# Side-chain changes in an antibody Fv against a Streptomyces LuxR family regulator

The target is a LuxR family transcriptional regulator from Streptomyces.

Target sequence: MTAPALPGPSPHGGGPAPYLTDTQTLVLHRFAEGHTCRQIARELGVSEVTVRGYSQRLQGALGAETIAHAVHLAHQLGMLNDLPRSVRRGLSPELVEVLRLVAAGMPDSRIAQVLDRPVYTVSDQVKRLRQRLGARDRSHAAVLGMAAGLVRPQDIDAA

Starting Fv, with the heavy and light chains each numbered sequentially: VH: QVQLVQSGAEVKKPGASVKVSCKASGYTFTSSVIEWVRQAPRQGLEWMGEIYPNDGDTRLNQKFKDRVTMTRDTSTSTVYMELSSLRSEDTAVYYCARPRKKKPFAYWGQGTLVTVSS VL: DIVMTQTPLSLSVTPGQPASISCRSSQSLLYDYGLTALYWYLHKPGQPPQLLIYEASNRLSGVPDRFSGSGSGTDFTLKISRVEAEDVGVYYCMQGRSSPPTFGGGTKVEIK

Structure prediction before any mutation:
């Protein structure tokens, strides 16, 4: 990416999609569905260290610095089109609004200020959106929201 | 500027229901949650729940969840709290309130006295 | 639910003298690195409650500077440096850290 010689994750959409192996593709989809390294390791019959290795390699292939970033880029490139849509139907408009601000990286105090809600309300809303998405933490909720089409790439980049 | 105006006092018998209204003005009705708090003489202040006027979604205190319903009417900028199966211990002043800049219960309605007596 | 314990239950204060109200929470009210979800309300007779102090120590605009809040974690204090007649009422602490928000039992302040 710092070198201009390689077709990388291009914002233009006209370049070739990064090649992933079948295993890397499976692991990417499992992360996009909210699974942990431990769950993926158990499913694949390998160690967690091995799954972290797959994660690092797929991040490298996509030009991503984190797994959430990799899922974001994969979504932009159309690599996640086969994800189940059932995740999308569990959130009210109020929870989607909160999810987008979570994806922007806002802590509860900032979300409370932006939405003019008490912090105990926001904290409960983050808990509920995580439960409905099957997310283990805020970053995972952002990833699942991206995969379900509830969070757009610009929601993350505006942060 | 911001006003929350509630319906008048009510006297009810045990087992009945009461529906208290709260009309909002001076701000965009759908832009803020509206919360309900009651003040009973021996029990102090108690949060009952809240409603999101934009979509009508609610979050209720588990103590009341089977007896409380909260609704809104966006055409009149009004929220409603209905408490059913009334008991004498439900005698209280019921307030609607809303936050300001994340400060909870910053604006209050004038209160509605509900008296439950035989 | 987070339990809020206020002491004393009542204060009878000579006008011009200080008053101090204690509030203790059953869990820490810290959030988002150094923010504290603790609030003080005054409920005067015939009026709805009014917010005095937010985030443990910040006075709401229009609240006299004789009111001050302090504390962190689980232990909080509201002080009135010189009690005046208009300060009569019931004072409540409230936690806004976790749902449901919960109030202390109240402290009635009277002039003797």

Every structure and effect described here comes from a computer prediction of the interface, not from measurement.

## Heavy D57W + light D32H

The first mutant replaces two aspartates with aromatic residues, one in CDR-H2 and one in CDR-L1. The starting Fv cannot be placed reliably on the target, so neither aspartate has an identifiable partner.

The pair comes out behind in the prediction. Its placement is just as uncertain, leaving no contacts to explain the result, and the starting design remains the parent sequence.

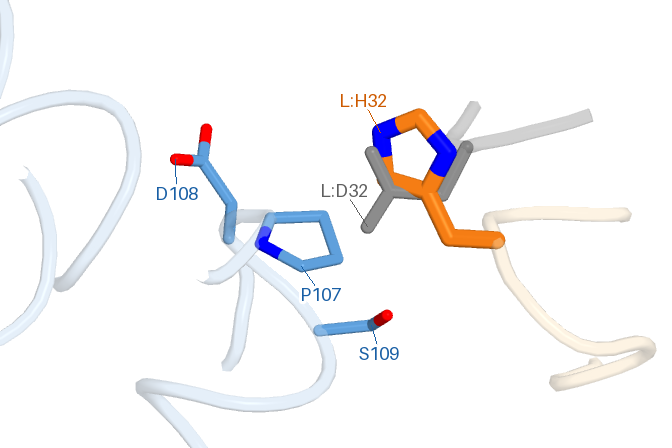
Light D32H is shown with the old side chain in gray, the new one in orange, and target P107, D108 and S109 in blue. The close-ups each come from a single predicted structure, whose polar contacts are dashed; the description keeps to bonds found in a majority of the models.

## Light G96V

Light G96 in CDR-L3, which has no assignable contacts, becomes a branched valine.

The calculation disfavors this change, and glycine stays. There is still no dependable binding geometry. Valine may crowd the loop or restrict its backbone, but that is an inference from general chemistry alone.

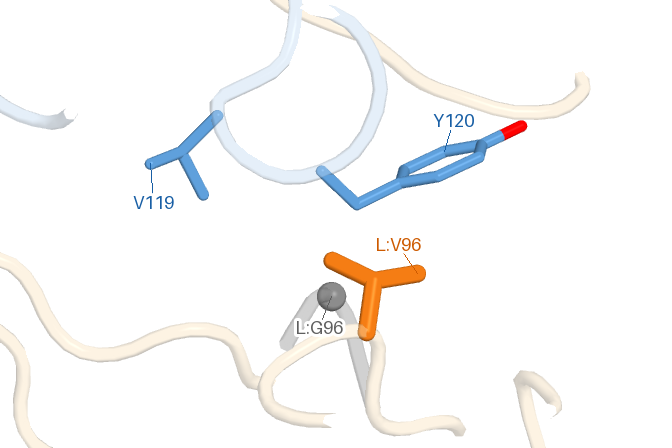
Light G96V is shown with target V119 and Y120.

## Light Y31R + light G96S

This mutant puts a positive charge in CDR-L1 and a small polar side chain in CDR-L3. What the original tyrosine and glycine touch is unknown.

Together the changes are predicted to be harmful, and both are dropped. The Fv again finds no well-defined position, and the effects of arginine and serine cannot be separated.

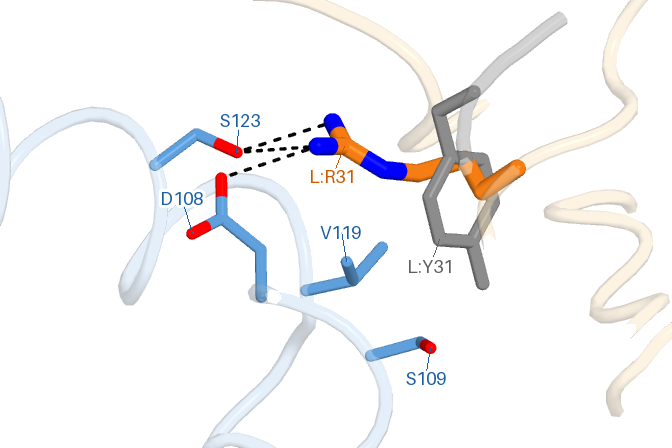
Light Y31R appears with target D108, S109, V119 and S123.

## Heavy K102S + light Y31K

Serine replaces the middle of three consecutive lysines in CDR-H3, while lysine replaces light Y31. Neither old residue has contacts we can trust.

This mutant is predicted to stabilize the complex and becomes the parent sequence. The Fv now has a definite position on the target. Heavy S102 rests against target A112 and hydrogen bonds through its backbone to target D116. Light K31 lies along target D108 and V119, forming a salt bridge with D108 and a hydrogen bond to target S123.

Lysine plausibly suits this spot because its aliphatic stem can cover the valine while its amine reaches the polar groups. Serine may fit beside the target alanine more easily than a long, charged side chain. Either change, or both, could account for the gain.

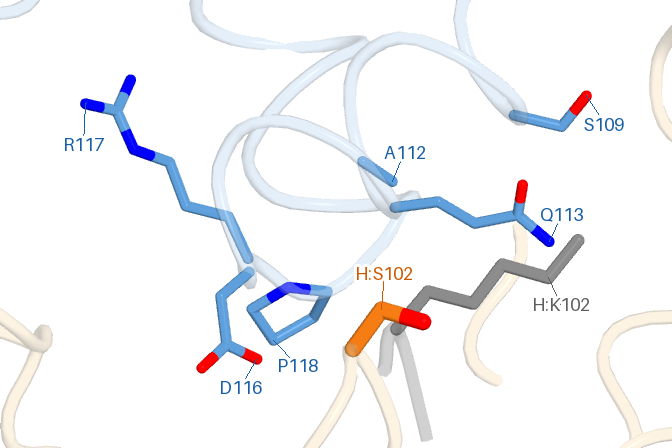
Heavy K102S is shown among target S109, A112, Q113, D116, R117 and P118.

## Heavy N54S + light S99Q

Heavy N54 in CDR-H2, which hydrogen bonds to target E94, shortens to serine. Light S99 in CDR-L3, which sits against target D124, lengthens to glutamine.

The pair comes out ahead in the prediction and is carried forward. Heavy S54 keeps the bond to target E94, and light Q99 reaches target Y120 as well as D124. The added contact with the tyrosine is a reasonable explanation, although this mutant does not isolate it.

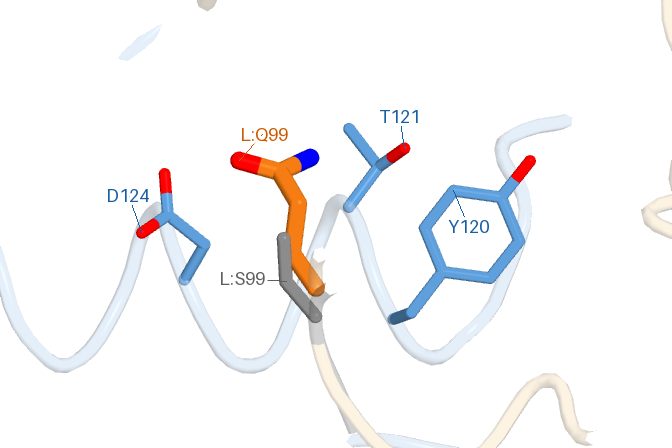
Light S99Q is drawn with target Y120, T121 and D124.

## Heavy Y52F

Heavy Y52 in CDR-H2 contacts target E94, T121 and Q125, with a hydrogen bond to Q125. Phenylalanine keeps the ring and removes the hydroxyl.

The change is favored by the calculation and joins the parent sequence. Heavy F52 stays against target E94 and T121, loses Q125 and picks up R117. Without a hydroxyl to satisfy, the ring may settle more comfortably against the aliphatic parts of these side chains. A hydrogen bond does not always repay the cost of taking its partners out of water.

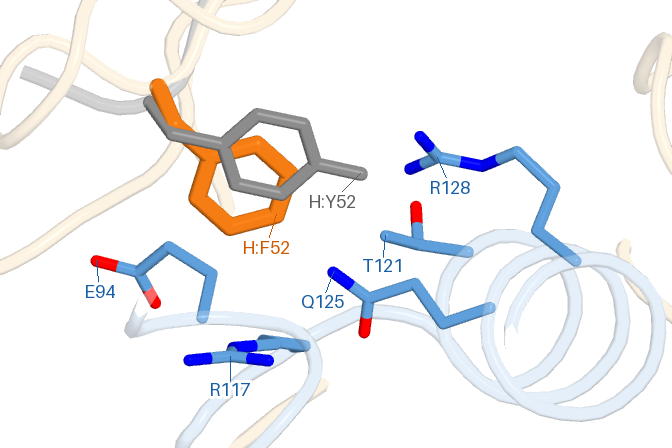
Heavy Y52F is shown with target E94, R117, T121, Q125 and R128.

## Heavy E50N + heavy F52Y

Heavy E50, which touches and hydrogen bonds to target T121, becomes a shorter, neutral asparagine. Heavy F52, lying against target E94, R117 and T121, reverts to tyrosine.

The mutant is expected to be a weaker binder and is set aside. Heavy N50 only grazes target T121, and heavy Y52 retains just a faint contact with target E94. Light Q99 gains a hydrogen bond to target D124, apparently too little to compensate. The result agrees with the earlier preference for phenylalanine, and asparagine may add to the loss by falling short of the threonine.

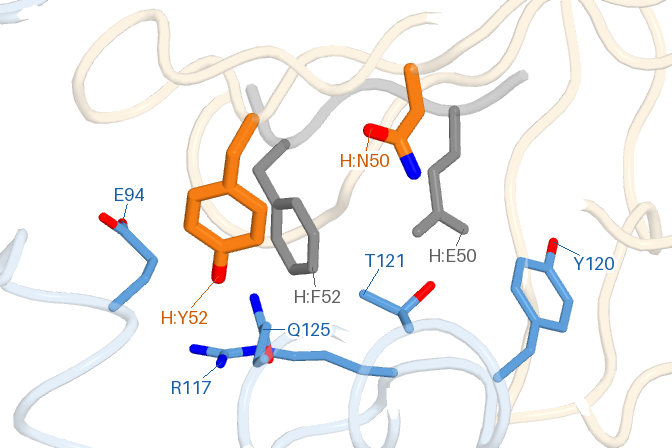
Heavy E50N + heavy F52Y is shown with target E94, R117, Y120, T121 and Q125.

## Heavy S54N + heavy K101G

Heavy S54, hydrogen bonded to target E94, returns to asparagine. Heavy K101 in CDR-H3, whose backbone bonds to target D116, becomes glycine.

The prediction puts this mutant about level with the parent sequence, which is retained. Heavy N54 makes the same bond to target E94, and heavy D55 gains contact with target P93. Heavy G101 merely brushes target D116 and R117, and the backbone bonds from heavy positions 101 and 102 to D116 both disappear. Those bonds may contribute little, or gains and losses may cancel.

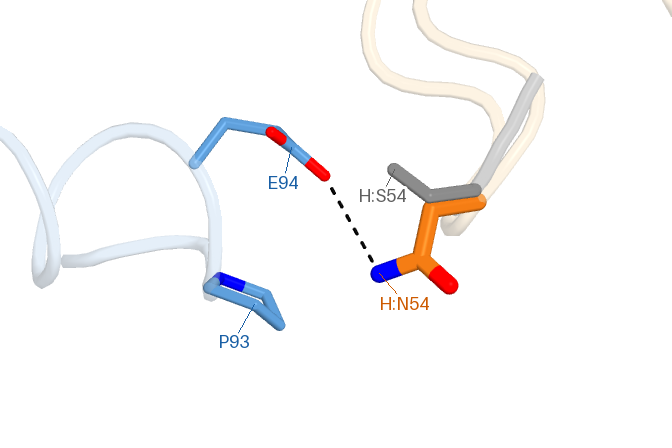
Heavy S54N appears with target P93 and E94.

## Light D32M

Methionine replaces light D32, which nestles against target P107 and S109. The aspartate hydrogen bonds to the backbone of target D108 and S109 and to the S109 side chain, though it also sits near the negative charge of D108.

This change is predicted to destabilize the complex and is not kept. Light M32 makes only glancing contact with target S109, and light K31 loses its packing against target D108. The carboxylate probably caps the start of the target helix, where backbone amides need acceptors. That role seems to outweigh the nearby repulsion, and methionine cannot fill it.

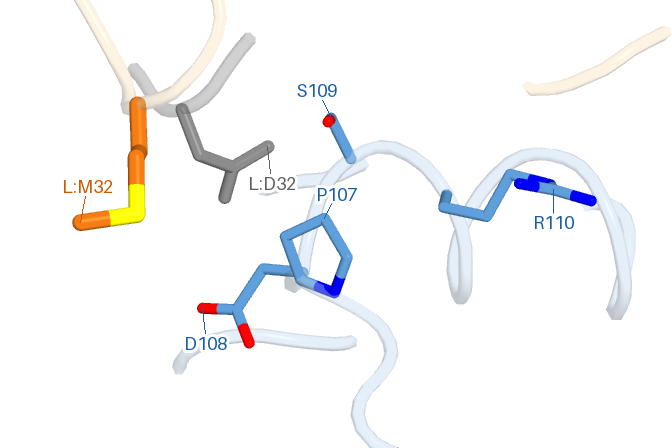
Light D32M is shown with target P107, D108, S109 and R110.

## Light L35I + light Q99S

Light L35 in CDR-L1, which leans on target S109, becomes isoleucine. Light Q99, spanning target Y120 and D124, returns to serine.

The calculation disfavors the pair, so the parent sequence stands. Light I35 scarcely reaches target S109, and light S99 keeps D124 but loses Y120. Elsewhere, the heavy T58 backbone bonds to target R128, and heavy R59 presses against target D124. Thinner packing at either changed site could explain why these gains are not enough.

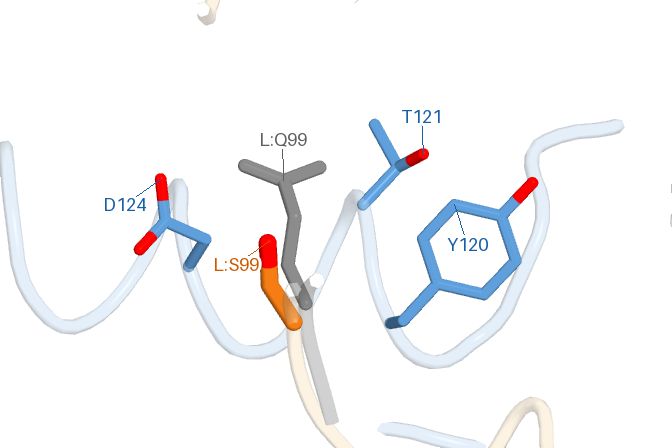
Light Q99S is drawn with target Y120, T121 and D124.

## Light G96L + light S98M

Two small CDR-L3 residues become larger and hydrophobic. Light G96 shares a main-chain hydrogen bond with target Y120, while light S98 only skims that residue.

The mutant comes out far behind in the prediction and is discarded. The Fv no longer has a reliable placement, so new contacts cannot be read. A side chain at light 96 may obstruct the close backbone approach to target Y120. That would fit the earlier valine and serine mutants, although methionine could also contribute here.

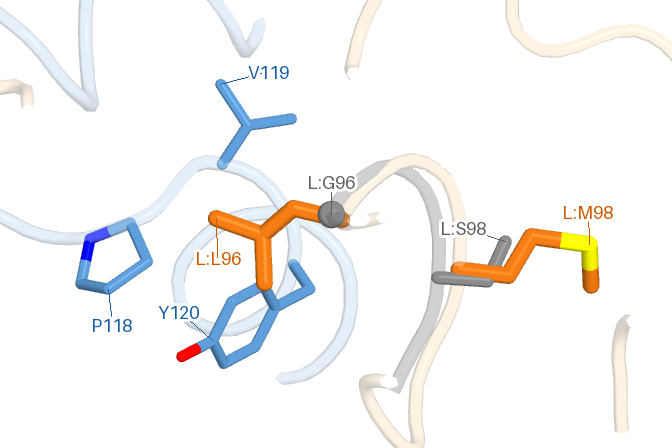
Light G96L + light S98M is overlaid on the parent sequence's pose, with target P118, V119 and Y120.

## Light L35D + light Q99S

Here light L35, the neighbor of target S109, becomes aspartate. Light Q99, in contact with target Y120 and D124, again becomes serine.

A much weaker binder is expected, and neither change is kept. Light D35 has no consistent partner, and light S99 touches only target D124. Light K31 loses its packing and salt bridge with target D108, along with its bond to target S123. On the heavy side, D55 gains contacts with target P93 and the E94 backbone, and the heavy T58 backbone bonds to target R128.

This mutant differs from light L35I + light Q99S only at position 35, which points to aspartate for the larger penalty. Another carboxylate near light D32 and target D108 may unsettle CDR-L1.

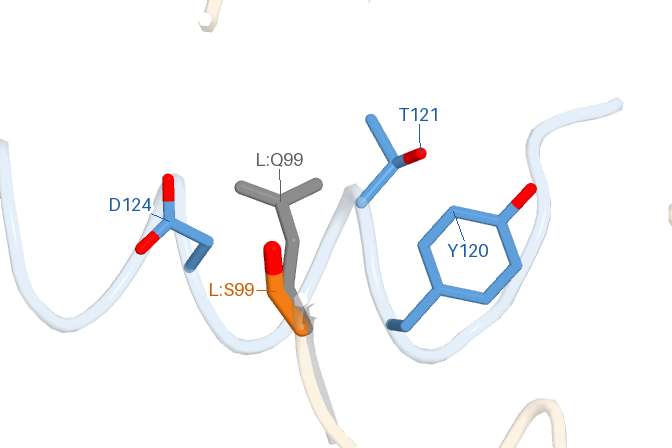
Light Q99S is shown beside target Y120, T121 and D124.

## Heavy D55V + light P101L

Valine replaces heavy D55, whose negative charge lies close to that of target E94. Leucine replaces light P101, which sits against target Y120.

The combination is predicted to be very harmful, and the parent sequence is unchanged. The complex becomes too uncertain for contacts to explain the loss. Removing proline may disturb the shape of CDR-L3 around target Y120, but an effect of valine on CDR-H2 is also possible.

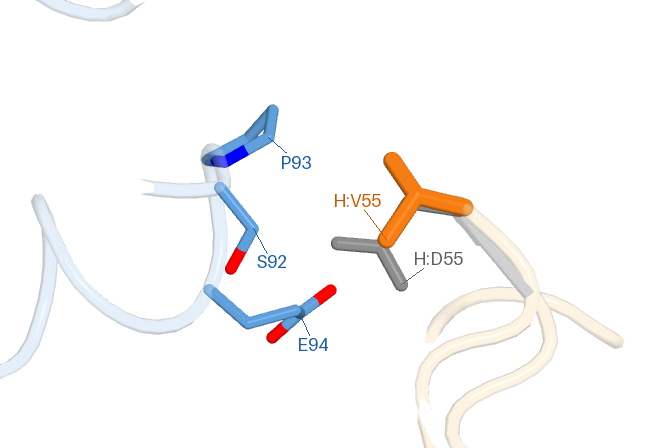
Heavy D55V is superimposed on the parent sequence's pose, with target S92, P93 and E94.

## Heavy R59W

Heavy R59 forms a salt bridge with target D124 and lies against target R128 despite their shared positive charge. Tryptophan substitutes a broad, neutral ring.

The change is disfavored by the calculation, so arginine stays. Heavy W59 covers target D124, Q125 and R128. Heavy D55 gains a hydrogen bond to target S92 and is no longer close to target E94, while the heavy T58 backbone bonds to target R128. The lost salt bridge is probably worth more than these additions on such a polar surface.

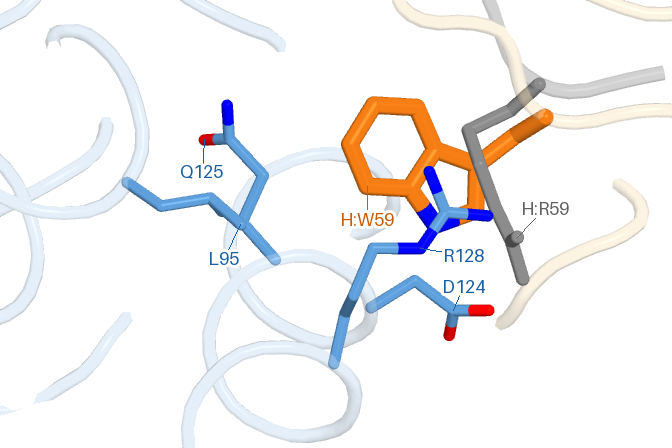
Heavy R59W is shown with target L95, D124, Q125 and R128.

## Heavy E50L + light Q99K

Leucine replaces heavy E50, a hydrogen-bond partner of target T121. Lysine replaces light Q99, which rests on target Y120 and D124.

This pair is predicted to destabilize the complex and is not adopted. Heavy L50 still touches target T121 but cannot hydrogen bond through its side chain. Light K99 gains a salt bridge with target D124 while losing Y120. The new charge pair apparently fails to cover the losses, though the cost cannot be assigned to one change.

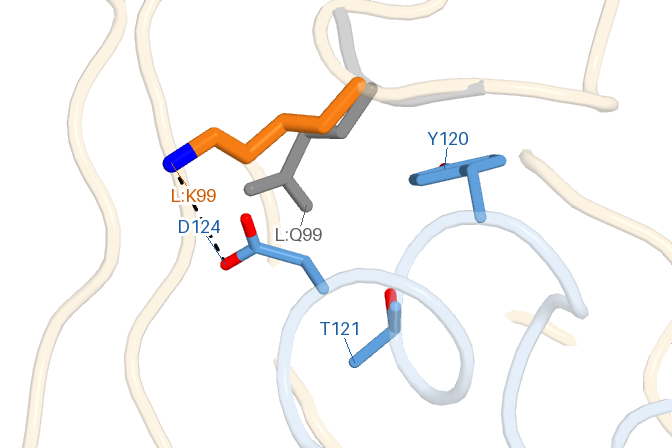
Light Q99K appears with target Y120, T121 and D124.

## Heavy Y52F + N54S + K102S with light Y31K + S99Q

The best design overall carries these five changes. It comes out far ahead of the starting Fv in the prediction, with moderate confidence in its modelled interface.

Final Fv: VH: QVQLVQSGAEVKKPGASVKVSCKASGYTFTSSVIEWVRQAPRQGLEWMGEIFPSDGDTRLNQKFKDRVTMTRDTSTSTVYMELSSLRSEDTAVYYCARPRKSKPFAYWGQGTLVTVSS VL: DIVMTQTPLSLSVTPGQPASISCRSSQSLLKDYGLTALYWYLHKPGQPPQLLIYEASNRLSGVPDRFSGSGSGTDFTLKISRVEAEDVGVYYCMQGRSQPPTFGGGTKVEIK

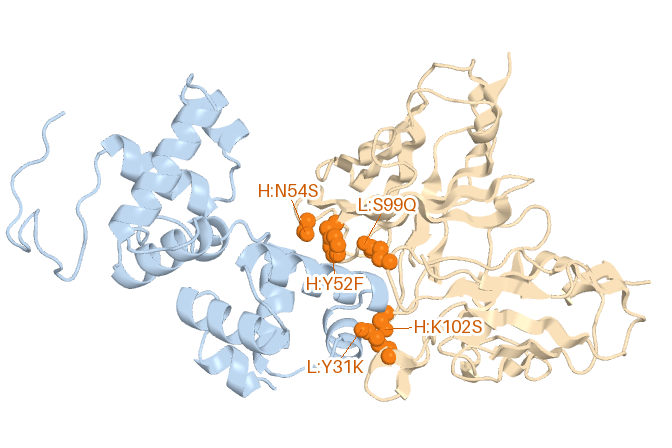
The whole final complex is shown with the target in pale blue, the Fv in pale orange, and side chains that differ from the start as orange spheres.

The predictions favor a binder that closely surrounds target Y120. Light Q99, light P101 and heavy P104 lie against it, heavy E35 hydrogen bonds to it, and light G96 meets its backbone. Glycine is preferred at light 96, and glutamine appears to offer useful reach at light 99. Next door, target T121 seems best served by a long hydrogen-bond acceptor at heavy 50 and by phenylalanine at heavy 52.

Around target D108 and S109, the favored arrangement is lysine at light 31 for the salt bridge, aspartate at light 32 for the helix backbone, and leucine at light 35 for packing. Toward the other side, heavy R59 pairs with target D124, heavy D57 pairs with target R128, and a small polar residue at heavy 54 bonds to target E94. In CDR-H3, heavy R98 pairs with target D116, and a compact serine at heavy 102 fits beside target A112.

The calculations argue against bulk at light 96, negative charge at light 35, and trading light D32 or heavy R59 for a large hydrophobic residue. Both of those residues sit near a like charge on the target, yet their hydrogen bonds or salt bridge appear to be worth the repulsion.